Reading a nanobody interface on the RNA methyltransferase RrmJ/FtsJ

The starting design is a 120-residue nanobody that lays all three of its binding loops, the CDRs, against ribosomal RNA methyltransferase RrmJ/FtsJ from an unclassified Desulfotomaculum. Every structure and outcome here is a computed prediction, untested by experiment.

Target sequence: MINIFLDDLREPPEDFVLVKTVEECIEKLKNNQVDILSLDYDLGNGQLTGYDLVKWLVSNHLYPNVIILHSMSRSGRESMLALLEANKPGRVRVLNRGRVY

Starting nanobody: DVQLVESGGGLVQPGGSLRLSCAASGDVTEDSVLGWYRQAPGKQRELVATIYGTVYKEYADSVKGRFTISRDNAKNTVYLQMNSLRPEDTAVYYCNAEVMISSSKMEDYWGQGTLVTVSS

Modelled complex:
């Protein structure tokens, strides 16, 4: 199993595979068993967002064990969480990890 | 119920080191996110570091390279190693646990805090 960190700007945690776009993330998800998938929302100008990745997970019924929503965008995290809660299997755990002060 | 007990705070000179400990009890599990937050007088509480499992670590930019979070699951304890301390690190440090109450919802629990003072 591998862990994936989807972020266009930040360095990944130790032992995480960095992908910078939704397309790269999808390639890794298709070719690997994934334990932890950590998602940003905003991936840069002209790019698909973390929400688009979640739509793909839902449409393909292809989930990691754990999804971490690490975006600093509260609206982005909330939209991704809502879509996951409405569709994901109960075994899939979601951690809503934004910095809220 | 969750109890969080911090220890290890104190007075230290700039450039010094401290190690904070937080012993967790109750419903804290390996799926819980443990962390350290701090609050200086007149400021909002801010994230210092968090850990999920043993590998997913987050740090505030202001502490990267100086502070290290770690976790001993057998003791249900989270640690913060603070090196190269600066006066700006002076704050009350709070242990936090985010405990999973469903597959997608977490509830926050807070310790009482431990004071760290960095002063010549």
């Amino acid at each position: 199993m591998i862990n994936i960190f989807l972020d266009d700007l930040r360095e990944p945690p130790e032992d995480f595979v960095l992908v910078k776009t939704v397309e790269e993330c999808i390639e890794k998800l298709k070719n690997n068993q994934v334990d932890i998938l950590s998602l940003d929302y905003d991936l840069g100008n002209g790019q698909l967002t973390g929400y688009d990745l979640v739509k793909w997970l839902v449409s393909n019924h292809l989930y990691p064990n754990v999804i971490i929503l690490h975006s600093m965008s509260r609206s982005g995290r909330e939209s991704m969480l809502a879509l996951l809660e409405a569709n994901k299997p109960g075994r899939v755990r979601v951690l809503n990890r934004g910095r809220v002060y | 119920d969750v109890q969080l007990v911090e220890s290890g705070g104190g007075l230290v000179q700039p450039g010094g080191s401290l190690r904070l400990s937080c012993a967790a009890s109750g419903d804290v599990t390996e799926d819980s996110v443990l962390g350290w937050y701090r609050q200086a007088p007149g400021k909002q509480r801010e994230l210092v570091a968090t850990i999920y499992g043993t590998v997913y670590k987050e740090y505030a930019d202001s502490v990267k390279g100086r502070f290290t979070i770690s976790r001993d699951n057998a003791k249900n304890t989270v640690y913060l190693q603070m090196n190269s301390l600066r006066p700006e690190d002076t704050a009350v440090y709070y242990c936090n646990a985010e405990v999973m109450i469903s597959s997608s919802k977490m509830e926050d629990y807070w310790g009482q805090g431990t004071l760290v003072t960095v002063s010549s």

Numbering runs sequentially along each chain, with no antibody scheme. In CDR2, binder Y52 rests on the hydrophobic target strand residues I36, V66 and L95, while binder Y56 lies against target P13, F16 and I68. Target R97 meets four binder residues: V33 by packing, T50 by a hydrogen bond, and E58 and E98 by salt bridges. In CDR1, binder D31 pairs with target R93. In CDR3, binder M100 covers target R93 and L95, and binder S103 and S104 add hydrogen bonds.

This design is the first baseline, the best so far, from which each mutant is made. Mutations always refer to the binder.

What does T50I/E98D do? Predicted affinity falls sharply, and no reliable pose emerges. Both original residues engage target R97. Isoleucine cannot supply threonine's hydrogen bond, and aspartate has less reach than glutamate, so the arginine may lose two partners at once.

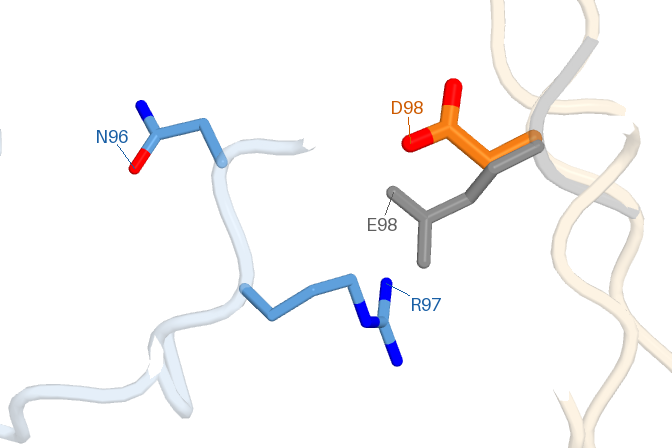
E98D is overlaid on the baseline pose near target N96 and R97, with the old side chain gray, the new one orange and target residues blue. These views use one predicted model apiece and draw its polar contacts as dashes; the text follows the consensus of the predictions, so the two can differ.

How does the CDR1 pair D31E/V33Y fare? It ranks far worse, with no dependable placement. Glutamate keeps the charge facing target R93 but changes its reach, while tyrosine adds bulk and a hydroxyl beside target R97. Either could be responsible.

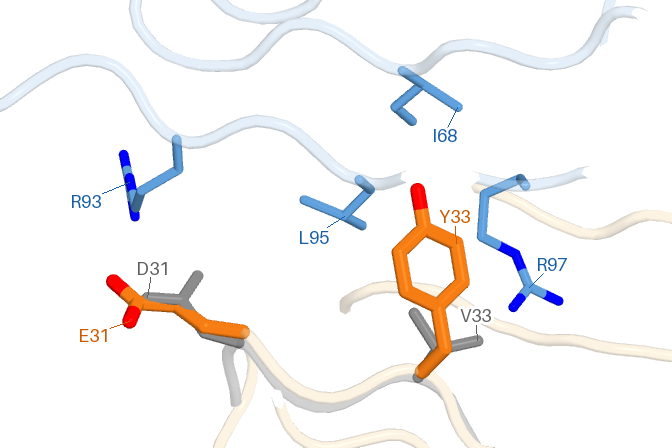
V33Y and D31E are overlaid on the baseline pose beside target I68, R93, L95 and R97.

What follows from D31P/Y56E/K57R/E58G? The modelled interface deteriorates severely, leaving the pose uncertain. Binder K57 only grazes target P13, but the other mutations remove two salt-bridging acids and replace a well-packed aromatic ring with a charge. Their costs cannot be separated.

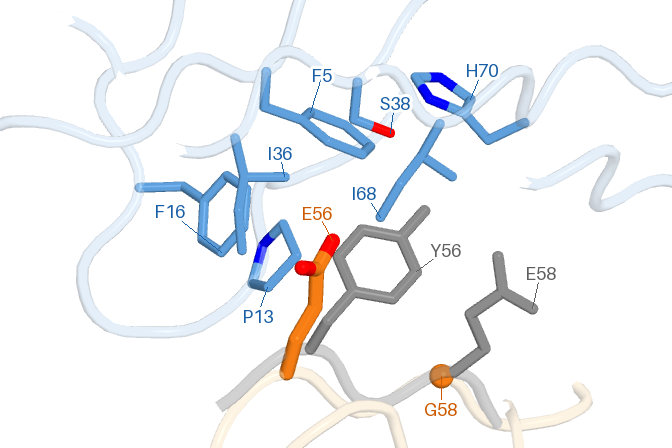
Y56E and E58G appear on the baseline pose with target P13, F16, S38 and I68.

What about Y56Q/K105H? This is a much poorer predicted binder, without a trustworthy pose. Binder K105 has no lasting target contact, so suspicion falls on position 56. Glutamine might replace tyrosine's hydrogen bond to target S38, but it offers no ring to target P13, F16 and I68.

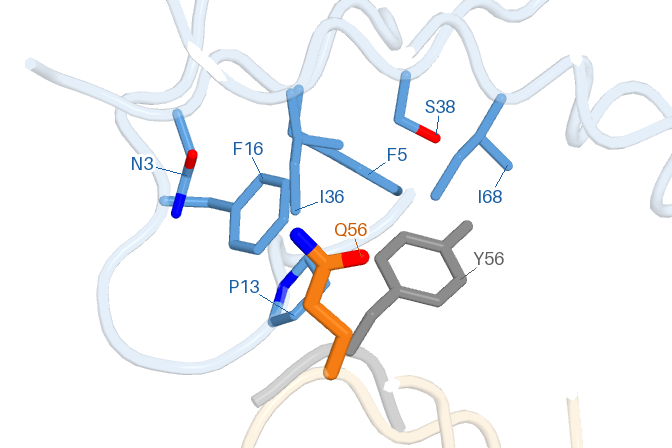
Y56Q is laid onto the baseline pose among target P13, F16, S38 and I68.

Where does T50S/Y52F/Y59I/M100E land? It ranks far worse and cannot be placed with confidence. The first two mutations are conservative, and binder Y59 makes no regular target contact. M100E puts a charge where methionine covers target L95, a plausible cost that this mutant does not isolate.

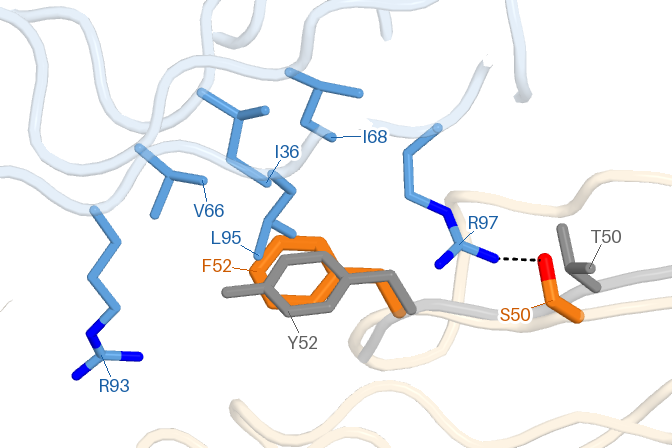
Y52F and T50S are shown with target I36, V66, L95 and R97.

How does the design respond to D31Y/Y52S/Y59F/S104R? Predicted binding is greatly reduced, and no clear pose remains. The acid paired with target R93 is gone, and serine is probably too small to replace binder Y52 on the hydrophobic strands. The other two mutations may also contribute.

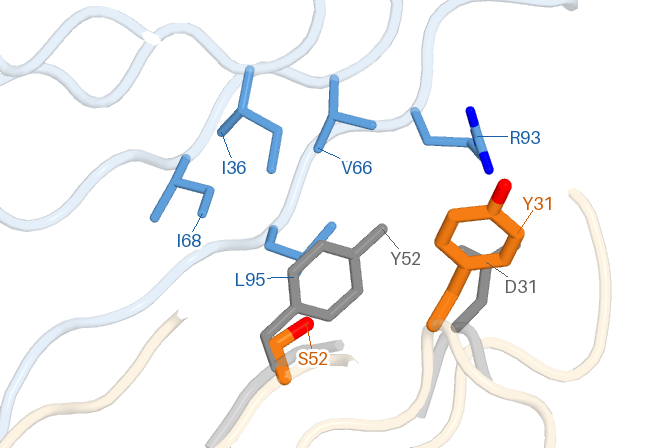
Y52S and D31Y are set on the baseline pose near target I36, V66, R93 and L95.

What happens with V33F/M100Y? The modelled interface improves, and this mutant becomes the baseline. Binder F33 keeps valine's contact with target R97, while binder Y100 lies against target L95 and R97 instead of R93 and L95. Aromatic faces suit arginine's flat charged group, which may explain the pair's advantage.

The pose also shifts. Binder E30 gains a salt bridge to target R93, binder D31 reaches target L95, and binder Y52 reaches target I68. In exchange, binder S103 and S104 give up their original hydrogen bonds to target K88, V94 and E85.

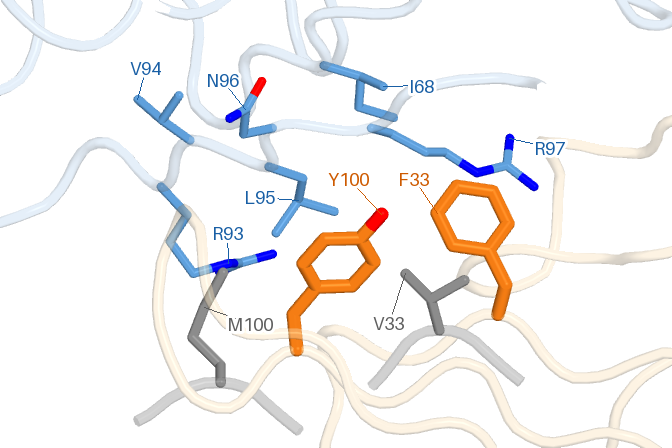
M100Y and V33F are shown beside target I68, R93, L95 and R97.

What does D31T/Y56E do to this baseline? Predicted affinity drops steeply, with no reliable pose. Threonine cannot keep the salt bridge to target R93, and glutamate seems a poor match for target P13, F16 and I68. All three mutants lacking binder Y56 have now fared badly, though each carries other mutations.

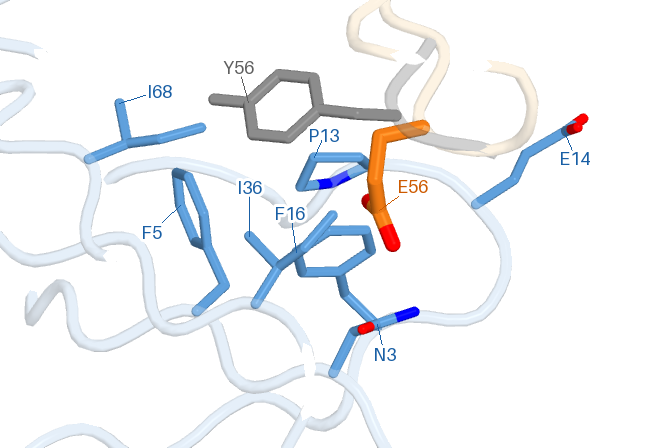
Y56E is overlaid on the baseline pose near target P13, E14, F16 and I68.

How does Y52F/Y100A compare? It ranks worse. Binder F52 keeps all four of tyrosine's hydrophobic partners, whereas binder A100 no longer reaches target L95 or R97. Binder S103 also loses its hold on target E85 and V94. Despite some new contacts elsewhere, shortening position 100 looks costly.

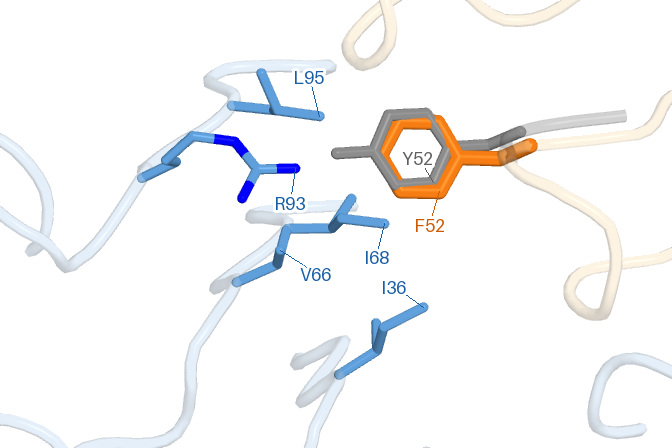
Y52F is shown against target I36, V66, I68 and L95.

What comes of E30D/F33L? Predicted binding is reduced by a wide margin. The shorter binder D30 loses the salt bridge to target R93, although binder L33 still touches target R97. Packing also disappears between binder L47 and target Y101, and between binder Y52 and target I68. Keeping an acid's charge does not guarantee keeping its partner.

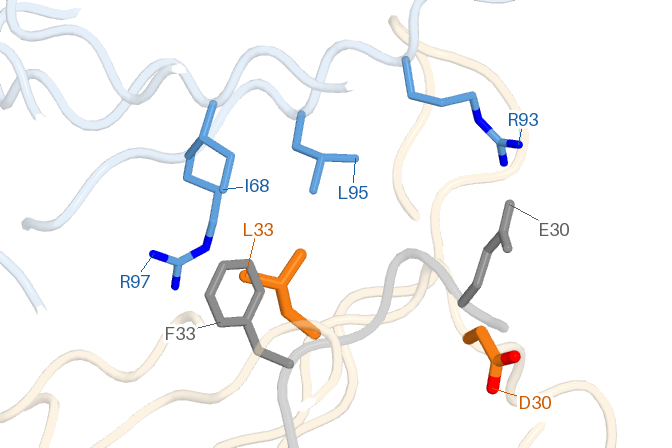
F33L and E30D appear with target I68, R93, L95 and R97.

And F33V/Y52F/Y100M/M106F? This is a far poorer predicted binder, whose placement is unresolved. It undoes both mutations carried so far, removing the rings beside target R97. The starting design holds a pose without those rings, however, so Y52F or the new ring at binder position 106, which lacks a stable contact in the baseline, probably matters too.

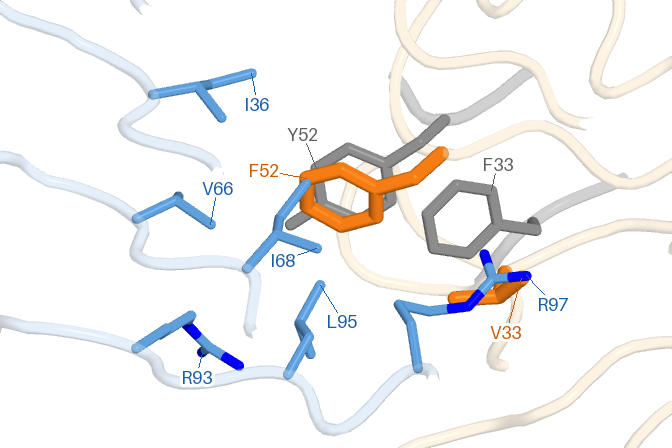
Y52F and F33V are drawn with target I36, V66, L95 and R97.

What is the effect of Y52F/S104A? Predicted binding is essentially unchanged, and the baseline stays. Binder F52 retains target I36, V66 and L95 while losing I68, and alanine, like serine, only brushes target L81 and N96. The hydroxyl of binder Y52 seems dispensable here, which supports blaming Y100A for the earlier loss.

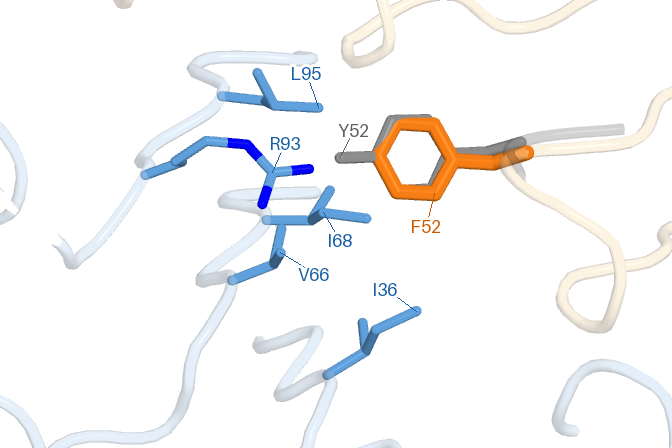
Y52F is viewed with target I36, V66, I68, R93 and L95.

How does CDR2 take Y52I/Y56D? The modelled interface deteriorates greatly, and no convincing pose is found. Both rings leave the target's hydrophobic surface together. Isoleucine is nonpolar but smaller and differently shaped, and aspartate would probably be expensive to bury beside target F16.

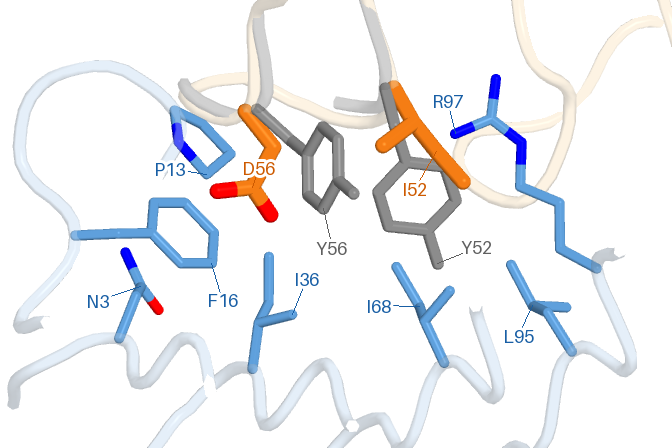
Y56D and Y52I are placed on the baseline pose near target P13, F16, I36 and L95.

Where does D31W/F33Q/T50D/Y52M rank? Far worse, and without a dependable pose. It removes an acid facing target R93 and two packed rings. Binder D50 could in principle pair with target R97, which threonine only skims in this baseline, but no benefit is evident in this combination.

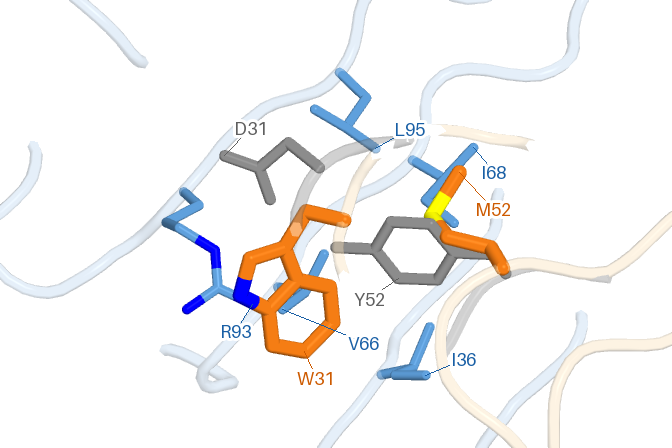
Y52M and D31W are laid onto the baseline pose beside target I36, V66, R93 and L95.

What does E30D/S103R bring? Predicted affinity falls. Binder R103 forms a salt bridge with target E85 and leans on L81, but gives up serine's hydrogen bonds to the backbone of target V94 and N96. Binder D30 again misses target R93, and binder D61 comes near the like-charged target E11. One new salt bridge apparently cannot cover these losses.

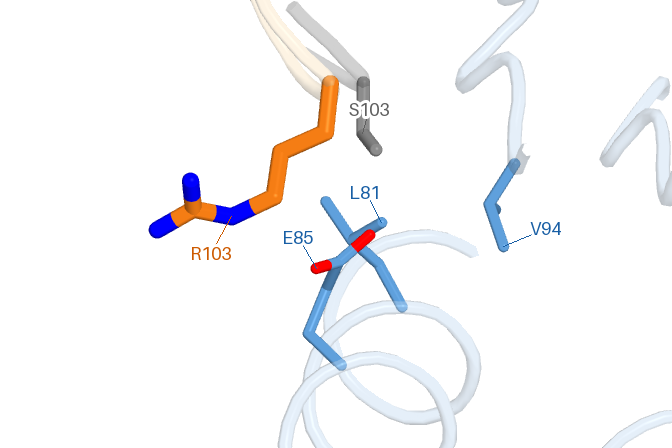
S103R is shown with target L81, E85 and V94.

What happens under F33Y/Y52Q? Predicted binding is strongly reduced, and the pose is uncertain. Glutamine brings a polar amide to the hydrophobic strands, and tyrosine adds a hydroxyl near target R97. Both mutants with binder Y33 fare badly, but neither tests it alone.

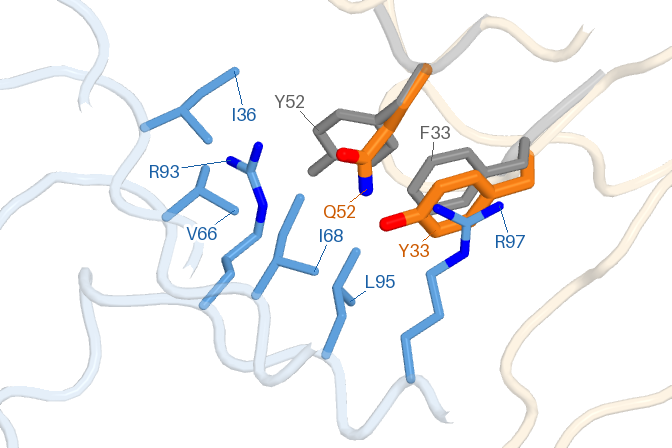
Y52Q and F33Y appear on the baseline pose with target I36, V66, L95 and R97.

How does E58F/S104K perform? It is a better predicted binder, and both mutations join the baseline. Binder position 58 trades a salt bridge with target R97 for packing against target Y101, while binder K104 settles against L81 on the target's helix.

Binder Y56 now hydrogen-bonds to target R97, perhaps compensating for the missing acid, and binder K57 makes a backbone hydrogen bond with target E14. These gains seem to outweigh the loss of target I68 from binder Y52 and Y56, and of the bond from binder S103 to target V94.

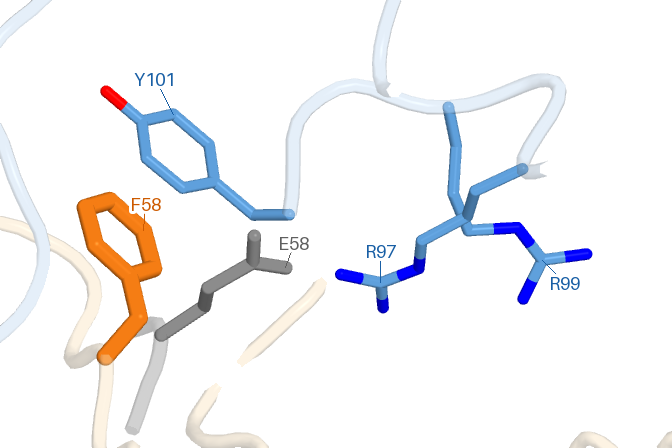
E58F is drawn beside target R97, R99 and Y101.

What about Y52W/F58Y? It ranks about the same, so neither mutation is kept. Binder W52 adds target V66 and R93 to its contacts with I36 and L95, and binder Y58 stays on target Y101. Further contacts appear elsewhere, so contacts alone do not explain the level result.

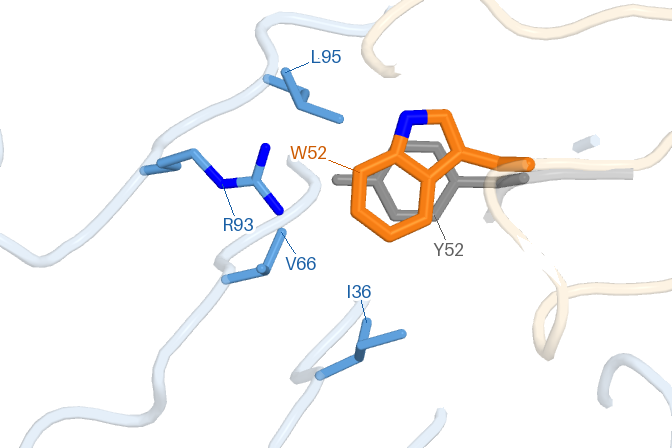
Y52W is shown against target I36, V66, R93 and L95.

What results from Y52F/G53R/Y100M/K104R? Predicted affinity rises, making this the baseline. Binder R104 keeps target L81 and adds a salt bridge to target E78 and a backbone hydrogen bond to target N96. Binder F52 extends to target V66 and I68, binder M100 stays on target L95, and binder R53 lightly touches target V66 and R93, where glycine had no lasting contact.

Elsewhere, binder F33 gains target I68 and L95, and binder Y37 bonds to target R99, while binder S103 loses its bond to target E85. K104R is an appealing explanation, but the credit belongs to the four mutations together.

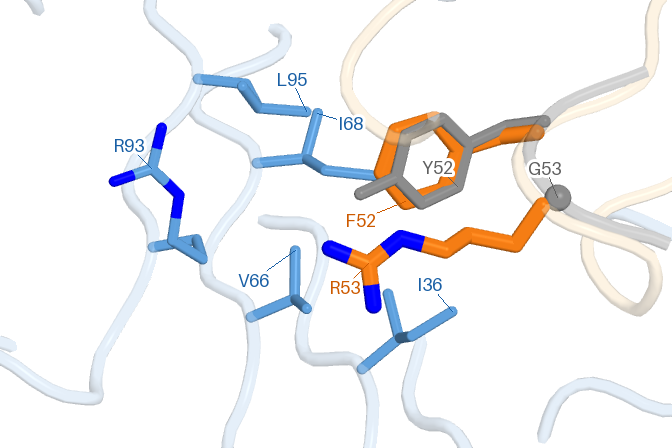
Y52F and G53R appear with target I36, V66, I68, R93 and L95.

The best design overall carries V33F/Y52F/G53R/E58F/S104R, with position 100 back at methionine. It ranks far better than the start, and its interface is predicted with confidence.

Final nanobody: DVQLVESGGGLVQPGGSLRLSCAASGDVTEDSFLGWYRQAPGKQRELVATIFRTVYKFYADSVKGRFTISRDNAKNTVYLQMNSLRPEDTAVYYCNAEVMISSRKMEDYWGQGTLVTVSS

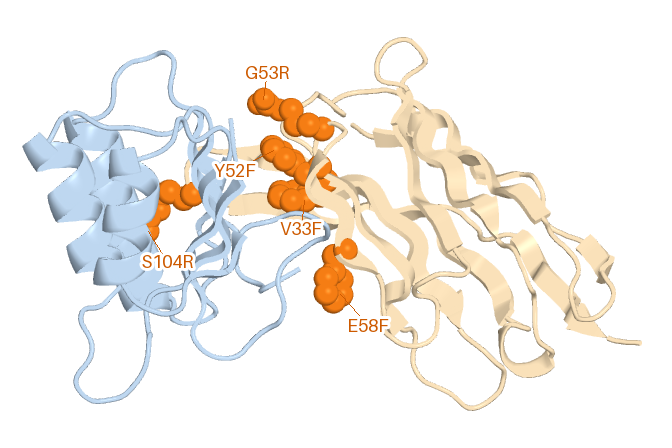
The whole final complex shows the target in pale blue, the binder in pale orange and the side chains that differ from the start as orange spheres.

Against this target, the predictions favor aromatic cover for the hydrophobic strands and neighboring loops. Binder F33 spans target I68, L95 and R97, and binder Y56 covers target P13, F16 and I68. Binder position 52 accepts phenylalanine, tyrosine or tryptophan over target I36 and L95, and position 58 takes phenylalanine or tyrosine against target Y101. Position 100 appears to need enough bulk to reach target L95, as methionine and tyrosine have.

Around that core, they favor complementary charges with enough reach: binder D31 for target R93, binder E98 for target R97 and R99, binder D108 for target R99, and binder R104 for target E78. They disfavor mutants that shorten the acids at binder positions 30 or 98, replace D31, put alanine at 100, or remove the rings at 52 or 56. Because every mutant combines mutations, these preferences for single positions remain inferences.